Biochemist: What surface does the binder cover on this target, a type 11 methyltransferase from the Terrabacteria group?

Structural biologist: Mainly one helix, which carries both acidic and hydrophobic side chains, plus the neighbouring strand and loops. Every structure and outcome we discuss is computed, not measured.

Biochemist: The target sequence is: MSERRFNPENMARLDSPERRQSLPPERLVALLNIEDGDTVIDIGAGTGYFTLPAAKLTRGKVIALDAEPQMLEELQTRAREAGLSHIQSQLGEIERMPLPDGAADHVIASLVLHEVEPPEQGLKEIQRILKPGGRVLIAEWDVKKPKEGPPPAHRILSDDLLHAMLQLGFKEISVSFPSEQYYVMTGMKA

The starting binder, a 63-residue minibinder, is: MLSEREQLEAIVKFFKEAADRSFEEYLKAKAEGASPEEINELLKQFRKRVRYYYEALERAARQ

Predicted structure:
Amino acid sequence: MSERRFNPENMARLDSPERRQSLPPERLVALLNIEDGDTVIDIGAGTGYFTLPAAKLTRGKVIALDAEPQMLEELQTRAREAGLSHIQSQLGEIERMPLPDGAADHVIASLVLHEVEPPEQGLKEIQRILKPGGRVLIAEWDVKKPKEGPPPAHRILSDDLLHAMLQLGFKEISVSFPSEQYYVMTGMKA
Amino acid sequence: MLSEREQLEAIVKFFKEAADRSFEEYLKAKAEGASPEEINELLKQFRKRVRYYYEALERAARQ
């Protein structure tokens, strides 16, 4: 028997007006300073919450990586409806992405790194696929709203993530809090 | 736009505030009669955050 995927109601929760207020995708993607021609890889892309805004900023390669094929199917439907034809789907898991070293100018990891055990393995894979000078944007659940999102024990504390990024040698690290639900961290591969 | 020194100082401040909050959490749990196991875990978290803070200070001192 096969694994069952989430129903459409669960997909709607991934992209709601409430989430767009608390985790505004266009504003956050702007933190990467994407230039036309840049390659962007969105890991844990889901239905394209960050993928689609990023794809509007570059005609370069955009890769949406997700472990769930149904998420990528919906993402491509939304991309077609938005007139975007340069988003490439990639089925894969974050712990060992089927992507070459130095593939990306930018990586987005939204609400996905907490699913990796240990989270440092996901950071190492992000670092591997980034070009030198490339940037990552990480969005994760903060602890101030313990009943919204995964259980607090499964969350990555923002100081633990900052420490891990420093230990891996990321530079120009910035931490911001777009709402009480989330924190956002950016950094540059040296 | 923050200079490199300002960025390092912001990181030091971030870790200091995290350590301070961790200590307050430990004190609150003691006052509320939390189990010895919970108290010990909170103290371990506080020590970790103090280590992060000192590492950040060392990083800032090197440039």

How do they meet?

Structural biologist: The binder's first helix lays I11, F14 and F15 over a patch that includes the target's L162 and L166. Its second helix presents K48, R49, Y52, E55 and R59 to the target's polar D159, D160, H163 and Q167. Each mutant is built on the best design so far, the reference, and compared with it.

Biochemist: What consequence do E55I and R59Q in the binder have for binding?

Structural biologist: Predicted binding becomes weaker. E55 hydrogen-bonds to the target's H163, while R59 lies against L166 and hydrogen-bonds to Q167. The replacements only graze these residues, and the binder's A18 loses contact with D159. The lost hydrogen bonds may be the cost.

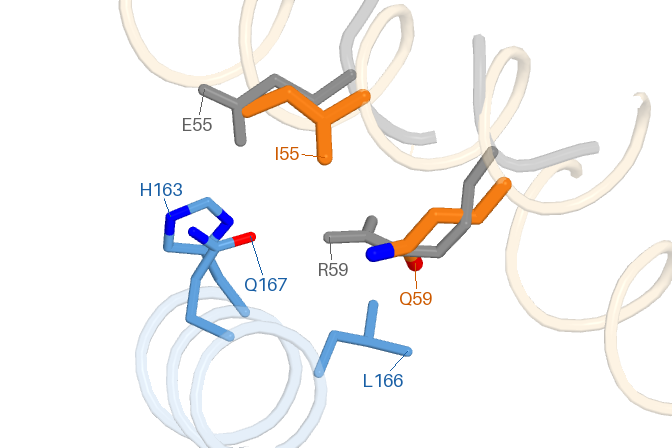
R59Q and E55I near the target's H163, L166 and Q167, with old side chains gray, new ones orange and target residues blue. These views use one predicted model apiece and draw its polar contacts as dashes; the text goes by what most predictions agree on, which may be fewer bonds.

Biochemist: Do F15I and R59A help or hurt?

Structural biologist: They are predicted to hurt badly, leaving no reliable binding pose. The ring of F15 spans the target's D159, L162, H163 and L166. Isoleucine probably cannot cover that area, and alanine lacks the reach of R59.

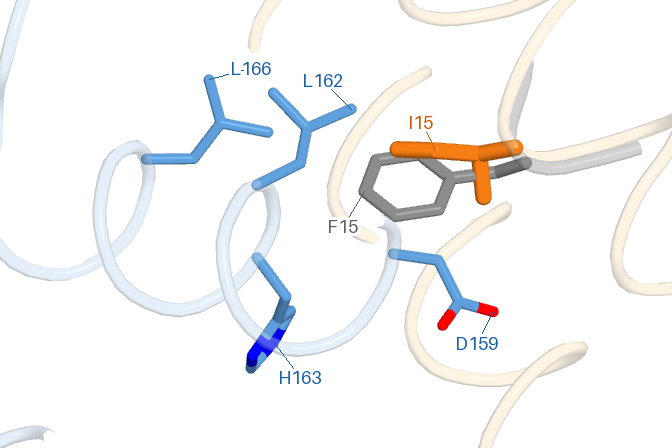
F15I beside the target's D159, L162, H163 and L166.

Biochemist: How would R49I, Y52L and E55S change the interaction?

Structural biologist: The prediction is that they would greatly weaken it, with no dependable placement. They remove R49's salt bridge to the target's D159 and Y52's hydrogen bond to D160, and shorten the partner of H163. I can't apportion the blame.

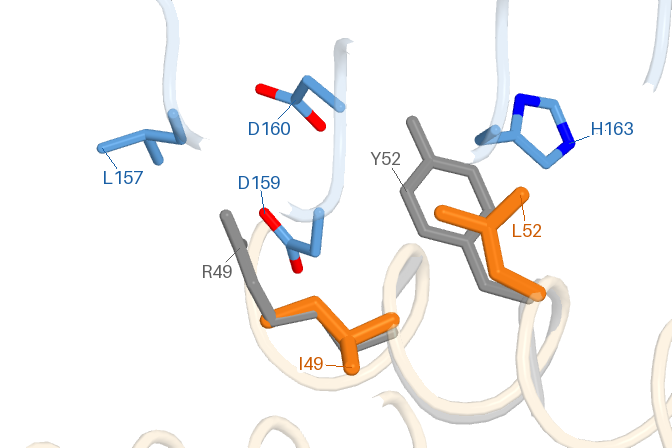
Y52L and R49I, laid onto the reference pose, with the target's L157, D159, D160 and H163.

Biochemist: What follows from A18N, Y52L and R59Y?

Structural biologist: Much weaker predicted binding. N18 gains a hydrogen bond to the target's D159. L52 still touches D159 and H163 but loses D160, and Y59 keeps L166 but loses Q167. The new bond apparently does not offset the losses.

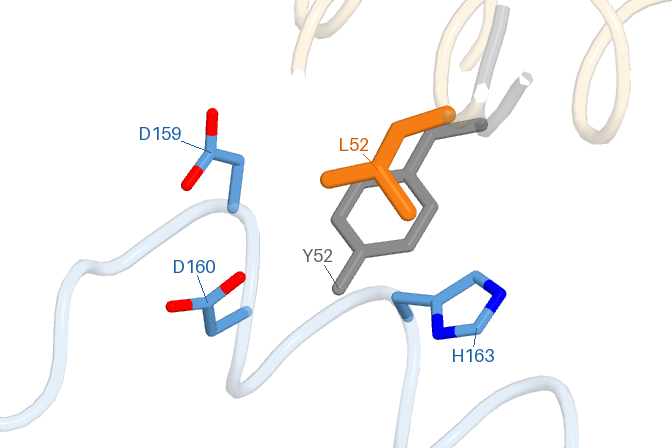
Y52L with the target's D159, D160 and H163.

Biochemist: Do A10L, S22A and R49I help or hurt?

Structural biologist: They hurt severely in the prediction, and the pose becomes uncertain. Neither A10 nor S22 steadily touches the target, so the obvious loss is R49's salt bridge to D159, though indirect effects of the others remain possible.

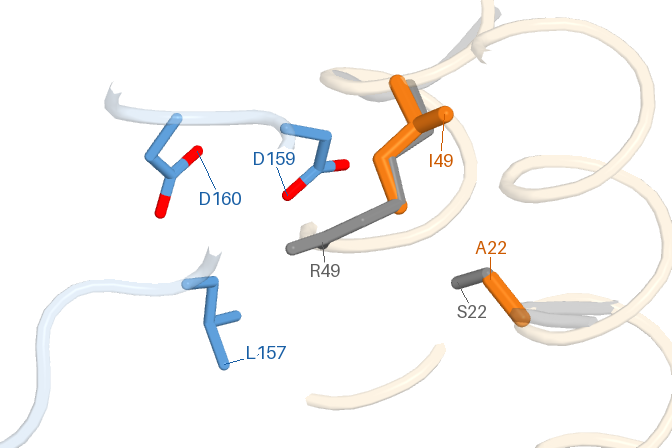
R49I and S22A, laid onto the reference pose, with the target's L157, D159 and D160.

Biochemist: How would Q7L, K48A and E55T affect the interaction?

Structural biologist: They would be expected to weaken it sharply, and no convincing complex forms. Q7 only brushes the target's E172. More plausibly, it matters that alanine cannot replace K48's salt bridge to D160, or that threonine falls short of H163.

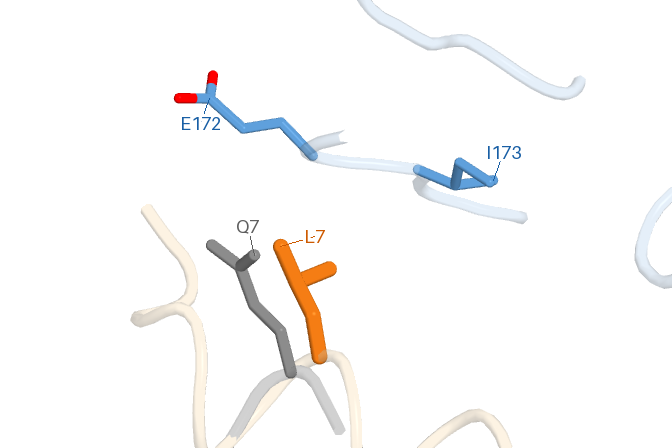
Q7L, laid onto the reference pose, with the target's E172 and I173.

Biochemist: What do R49Q and R59Y do to binding?

Structural biologist: Modelled binding becomes far weaker, without a trustworthy pose. Both arginines give up their charge, so position 49 cannot form a salt bridge with the target's D159, and the hydrogen bond from 59 to Q167 is probably lost too.

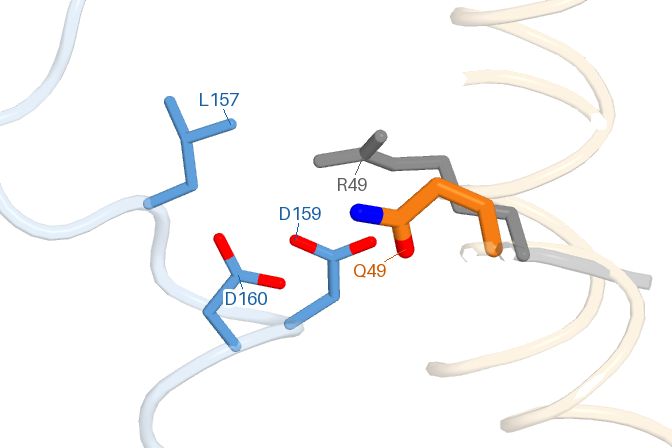
R49Q, laid onto the reference pose, with the target's L157, D159 and D160.

Biochemist: Are F15V, R49L and Y52F a help or a hindrance?

Structural biologist: A large predicted hindrance, with the binder's placement unresolved. Valine offers the target's L162 and L166 less surface, leucine has no charge for D159, and phenylalanine lacks the hydroxyl that Y52 offers D160.

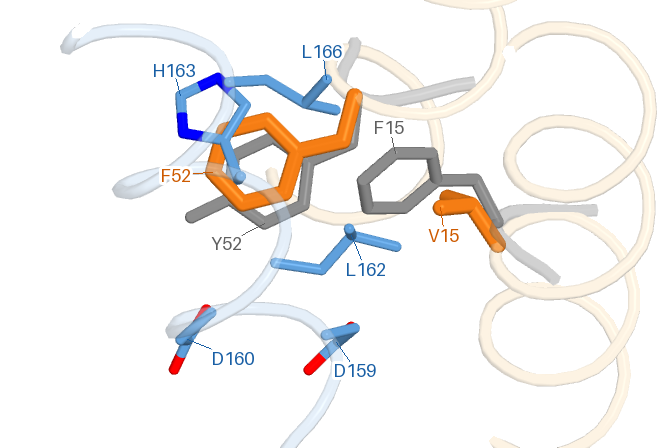
F15V and Y52F, laid onto the reference pose, with the target's D159, D160, L162, H163 and L166.

Biochemist: How would Q7A, K48Q and E55F change things?

Structural biologist: They would weaken the computed interaction greatly, leaving no credible pose. Alanine trims a marginal contact with the target's E172, glutamine removes the charge facing D160, and phenylalanine cannot hydrogen-bond to H163 as E55 does. Positions 48 and 55 again change together, so their effects stay entangled.

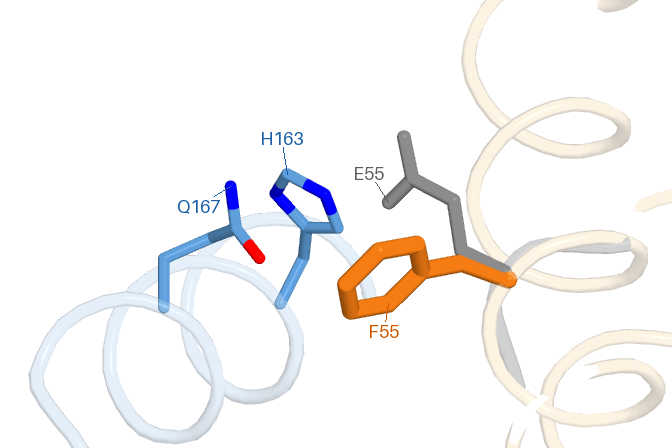
E55F, laid onto the reference pose, with the target's H163 and Q167.

Biochemist: What consequence do F14M, F15M and E55R have?

Structural biologist: Predicted binding becomes much weaker, and the binder finds no clear position. F14 covers the target's S158, D159, L162, V175 and F177, alongside F15. Flexible methionines may be poor stand-ins for these flat rings, and the charge facing H163 is reversed as well.

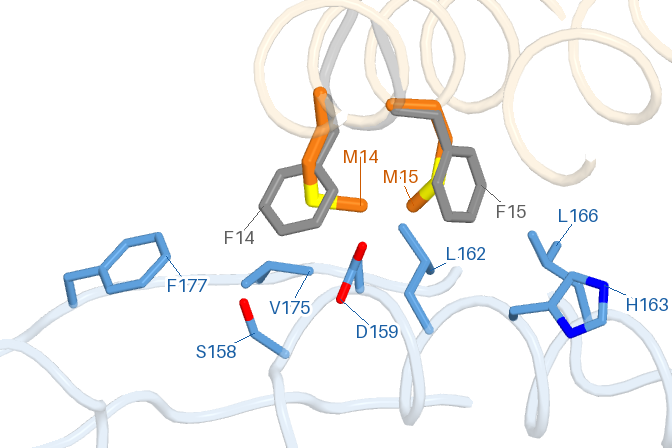
F14M and F15M, laid onto the reference pose, with the target's S158, D159, L162, H163, L166, V175 and F177.

Biochemist: Do M1K, K13E and A18G help or hurt?

Structural biologist: They are predicted to help, and this mutant becomes the reference. Positions 1 and 13 make no steady target contact before or after, and G18 only skims the D159 that A18 rested on. These contacts don't explain the gain.

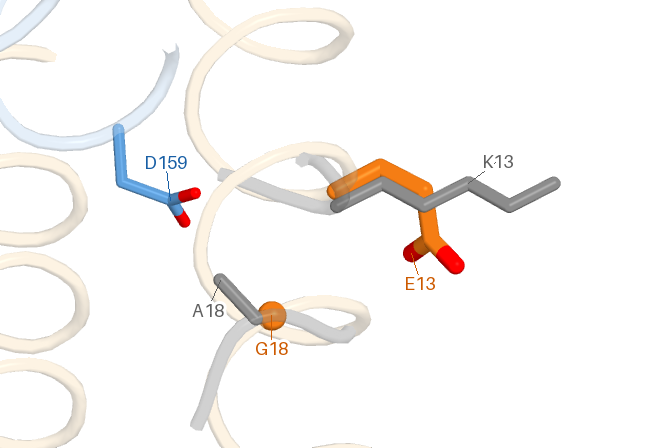
A18G and K13E, with the target's D159.

Biochemist: How would E4M, Q7F and K48R change the interaction?

Structural biologist: They would weaken it, by prediction. Position 4 still has no steady partner, and R48 keeps the salt bridge to the target's D160 while also lying against it. F7 meets I173 where Q7 met E172, perhaps a poor trade.

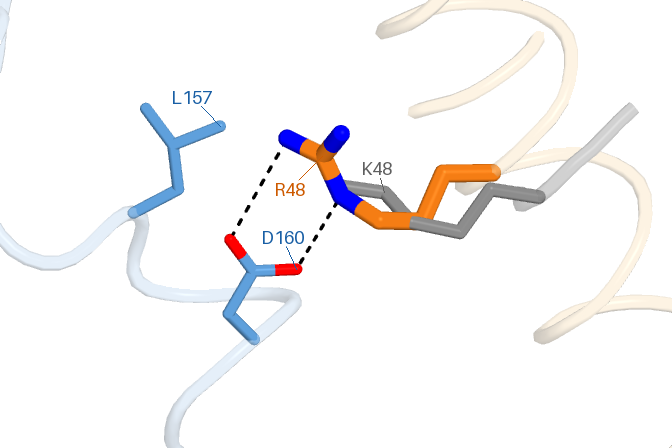
K48R with the target's L157 and D160.

Biochemist: What is the effect of I11T, F15Y and E55I?

Structural biologist: Far weaker predicted binding, with no settled pose. Threonine puts a polar group where I11 touches the target's L166, tyrosine adds a hydroxyl to the closely packed F15 ring, and isoleucine removes the hydrogen bond to H163. Any of these could contribute.

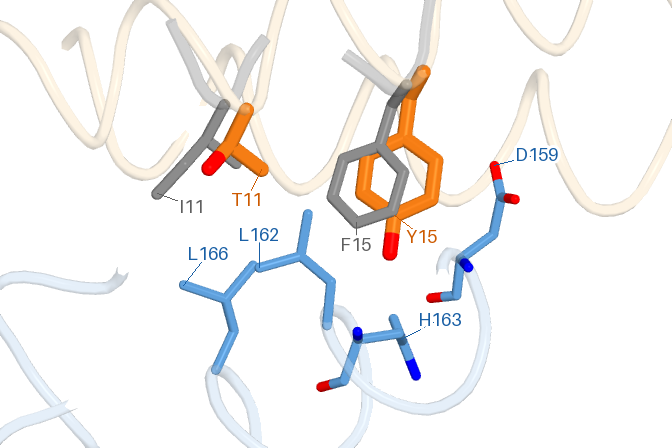
F15Y and I11T, laid onto the reference pose, with the target's D159, L162, H163 and L166.

Biochemist: Do F14P, Y52R and E55R help or hurt?

Structural biologist: They hurt heavily in the model, which gives no reliable complex. Proline removes the ring covering the target's L162, V175 and F177 and probably distorts the binder's first helix. The arginines replace both Y52 and E55 beside H163.

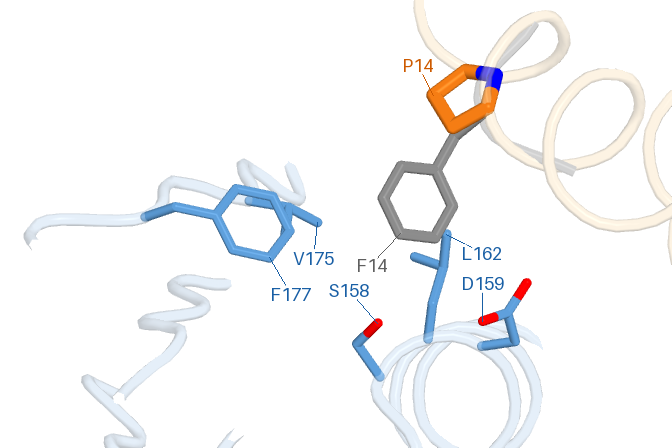
F14P, laid onto the reference pose, with the target's S158, D159, L162, V175 and F177.

Biochemist: How would A10L and Q45I alter the interaction?

Structural biologist: They would strengthen the predicted interaction, so both join the reference. L10 has no steady target contact, and I45, like Q45, only grazes the target's L157. Elsewhere, the binder's E4 gains a salt bridge to K171 and Q7 a hydrogen bond to the backbone of E172. The substitutions may subtly reseat the first helix.

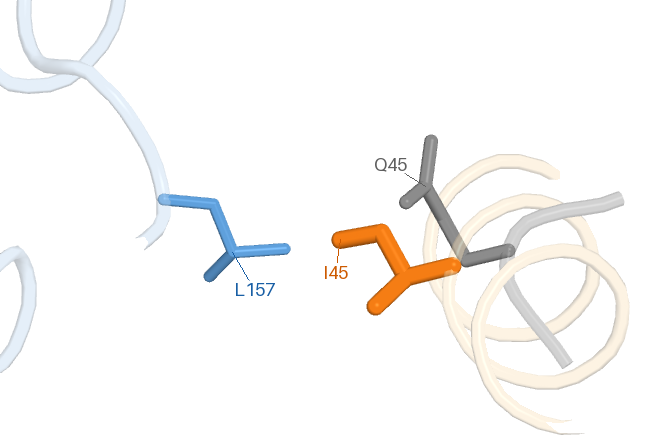
Q45I beside the target's L157.

Biochemist: What consequence do Q7F and E25D have?

Structural biologist: Predicted binding becomes weaker. Position 25 has no steady target contact either way. F7 reaches the target's L166 and I173 but gives up the hydrogen bond to E172. Packing is also lost between the binder's E4 and K171, I11 and L166, and F14 and F177, so the ring may displace its neighbours.

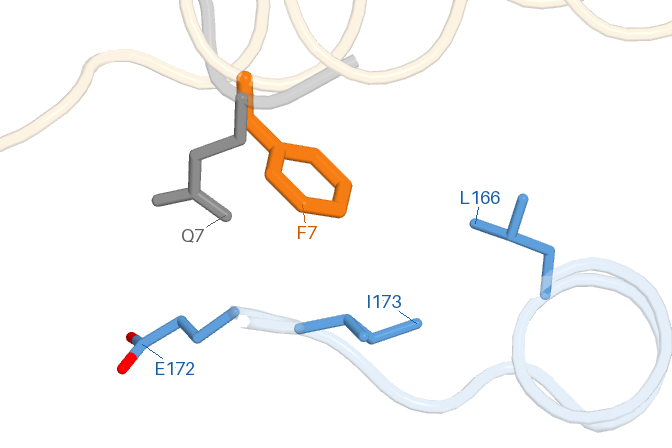
Q7F with the target's L166, E172 and I173.

Biochemist: Do K48R, R49I and R59M help or hurt?

Structural biologist: The prediction says they help, and the reference takes all three. R48 keeps the salt bridge to the target's D160. I49 lies against L157 and D159 without the salt bridge, and M59 keeps L166 without the hydrogen bond to Q167. So those polar bonds are dispensable here. R49I also appeared in two much poorer mutants, which suggests that its surroundings matter.

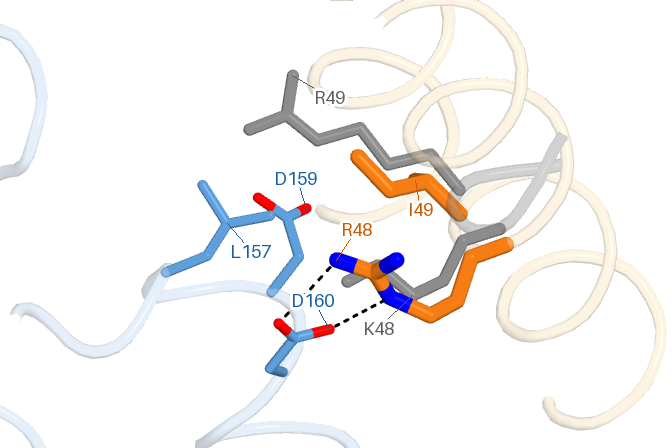
R49I and K48R with the target's L157, D159 and D160.

Biochemist: How would F14H and I49R change the interaction?

Structural biologist: They would be expected to weaken it. R49 restores the salt bridge to the target's D159. H14 hydrogen-bonds to D159 and keeps L162, but loses S158, V175 and F177. Hydrophobic coverage seems worth more than these polar gains, though the substitutions are not separated.

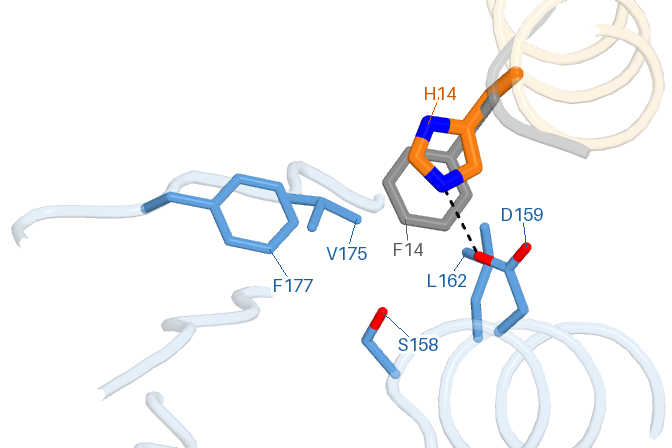
F14H with the target's S158, D159, L162, V175 and F177.

Biochemist: Which design is best overall?

Structural biologist: The one carrying M1K, A10L, K13E, A18G, Q45I, K48R, R49I and R59M. It is predicted to bind far better than the start, with a confident interface, although its R21 sits near the target's like-charged K144.

Its sequence is: KLSEREQLELIVEFFKEGADRSFEEYLKAKAEGASPEEINELLKIFRRIVRYYYEALEMAARQ

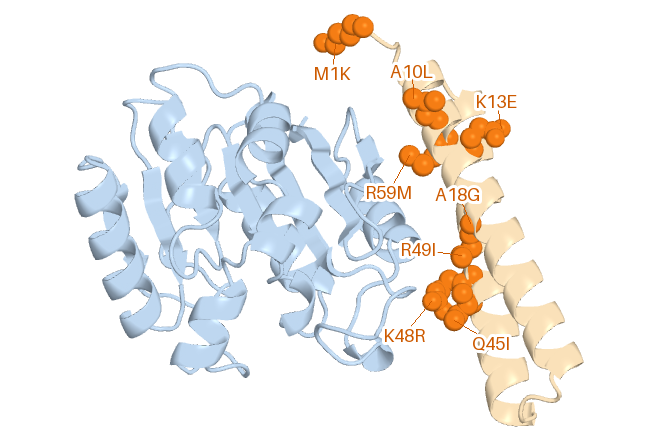
The final complex, with the target pale blue, the binder pale orange and side chains that differ from the start as orange spheres.

Biochemist: So what does this target want from a binder?

Structural biologist: The predictions favor a hydrophobic core, with the binder's I11, F14 and F15 covering the target's L162, L166, I173, V175 and F177. Around it they favor a positive side chain at 48 and tyrosine at 52 for D160, glutamate at 55 for H163, and E4 and Q7 for K171 and the E172 backbone. Positions 49 and 59 can be hydrophobic, against L157 and L166, at least alongside R48.

They disfavor phenylalanine at 7, a neutral residue at 48, and replacing I11, F14, F15, Y52 or E55. Since substitutions always come in groups, these preferences are inferences from combinations.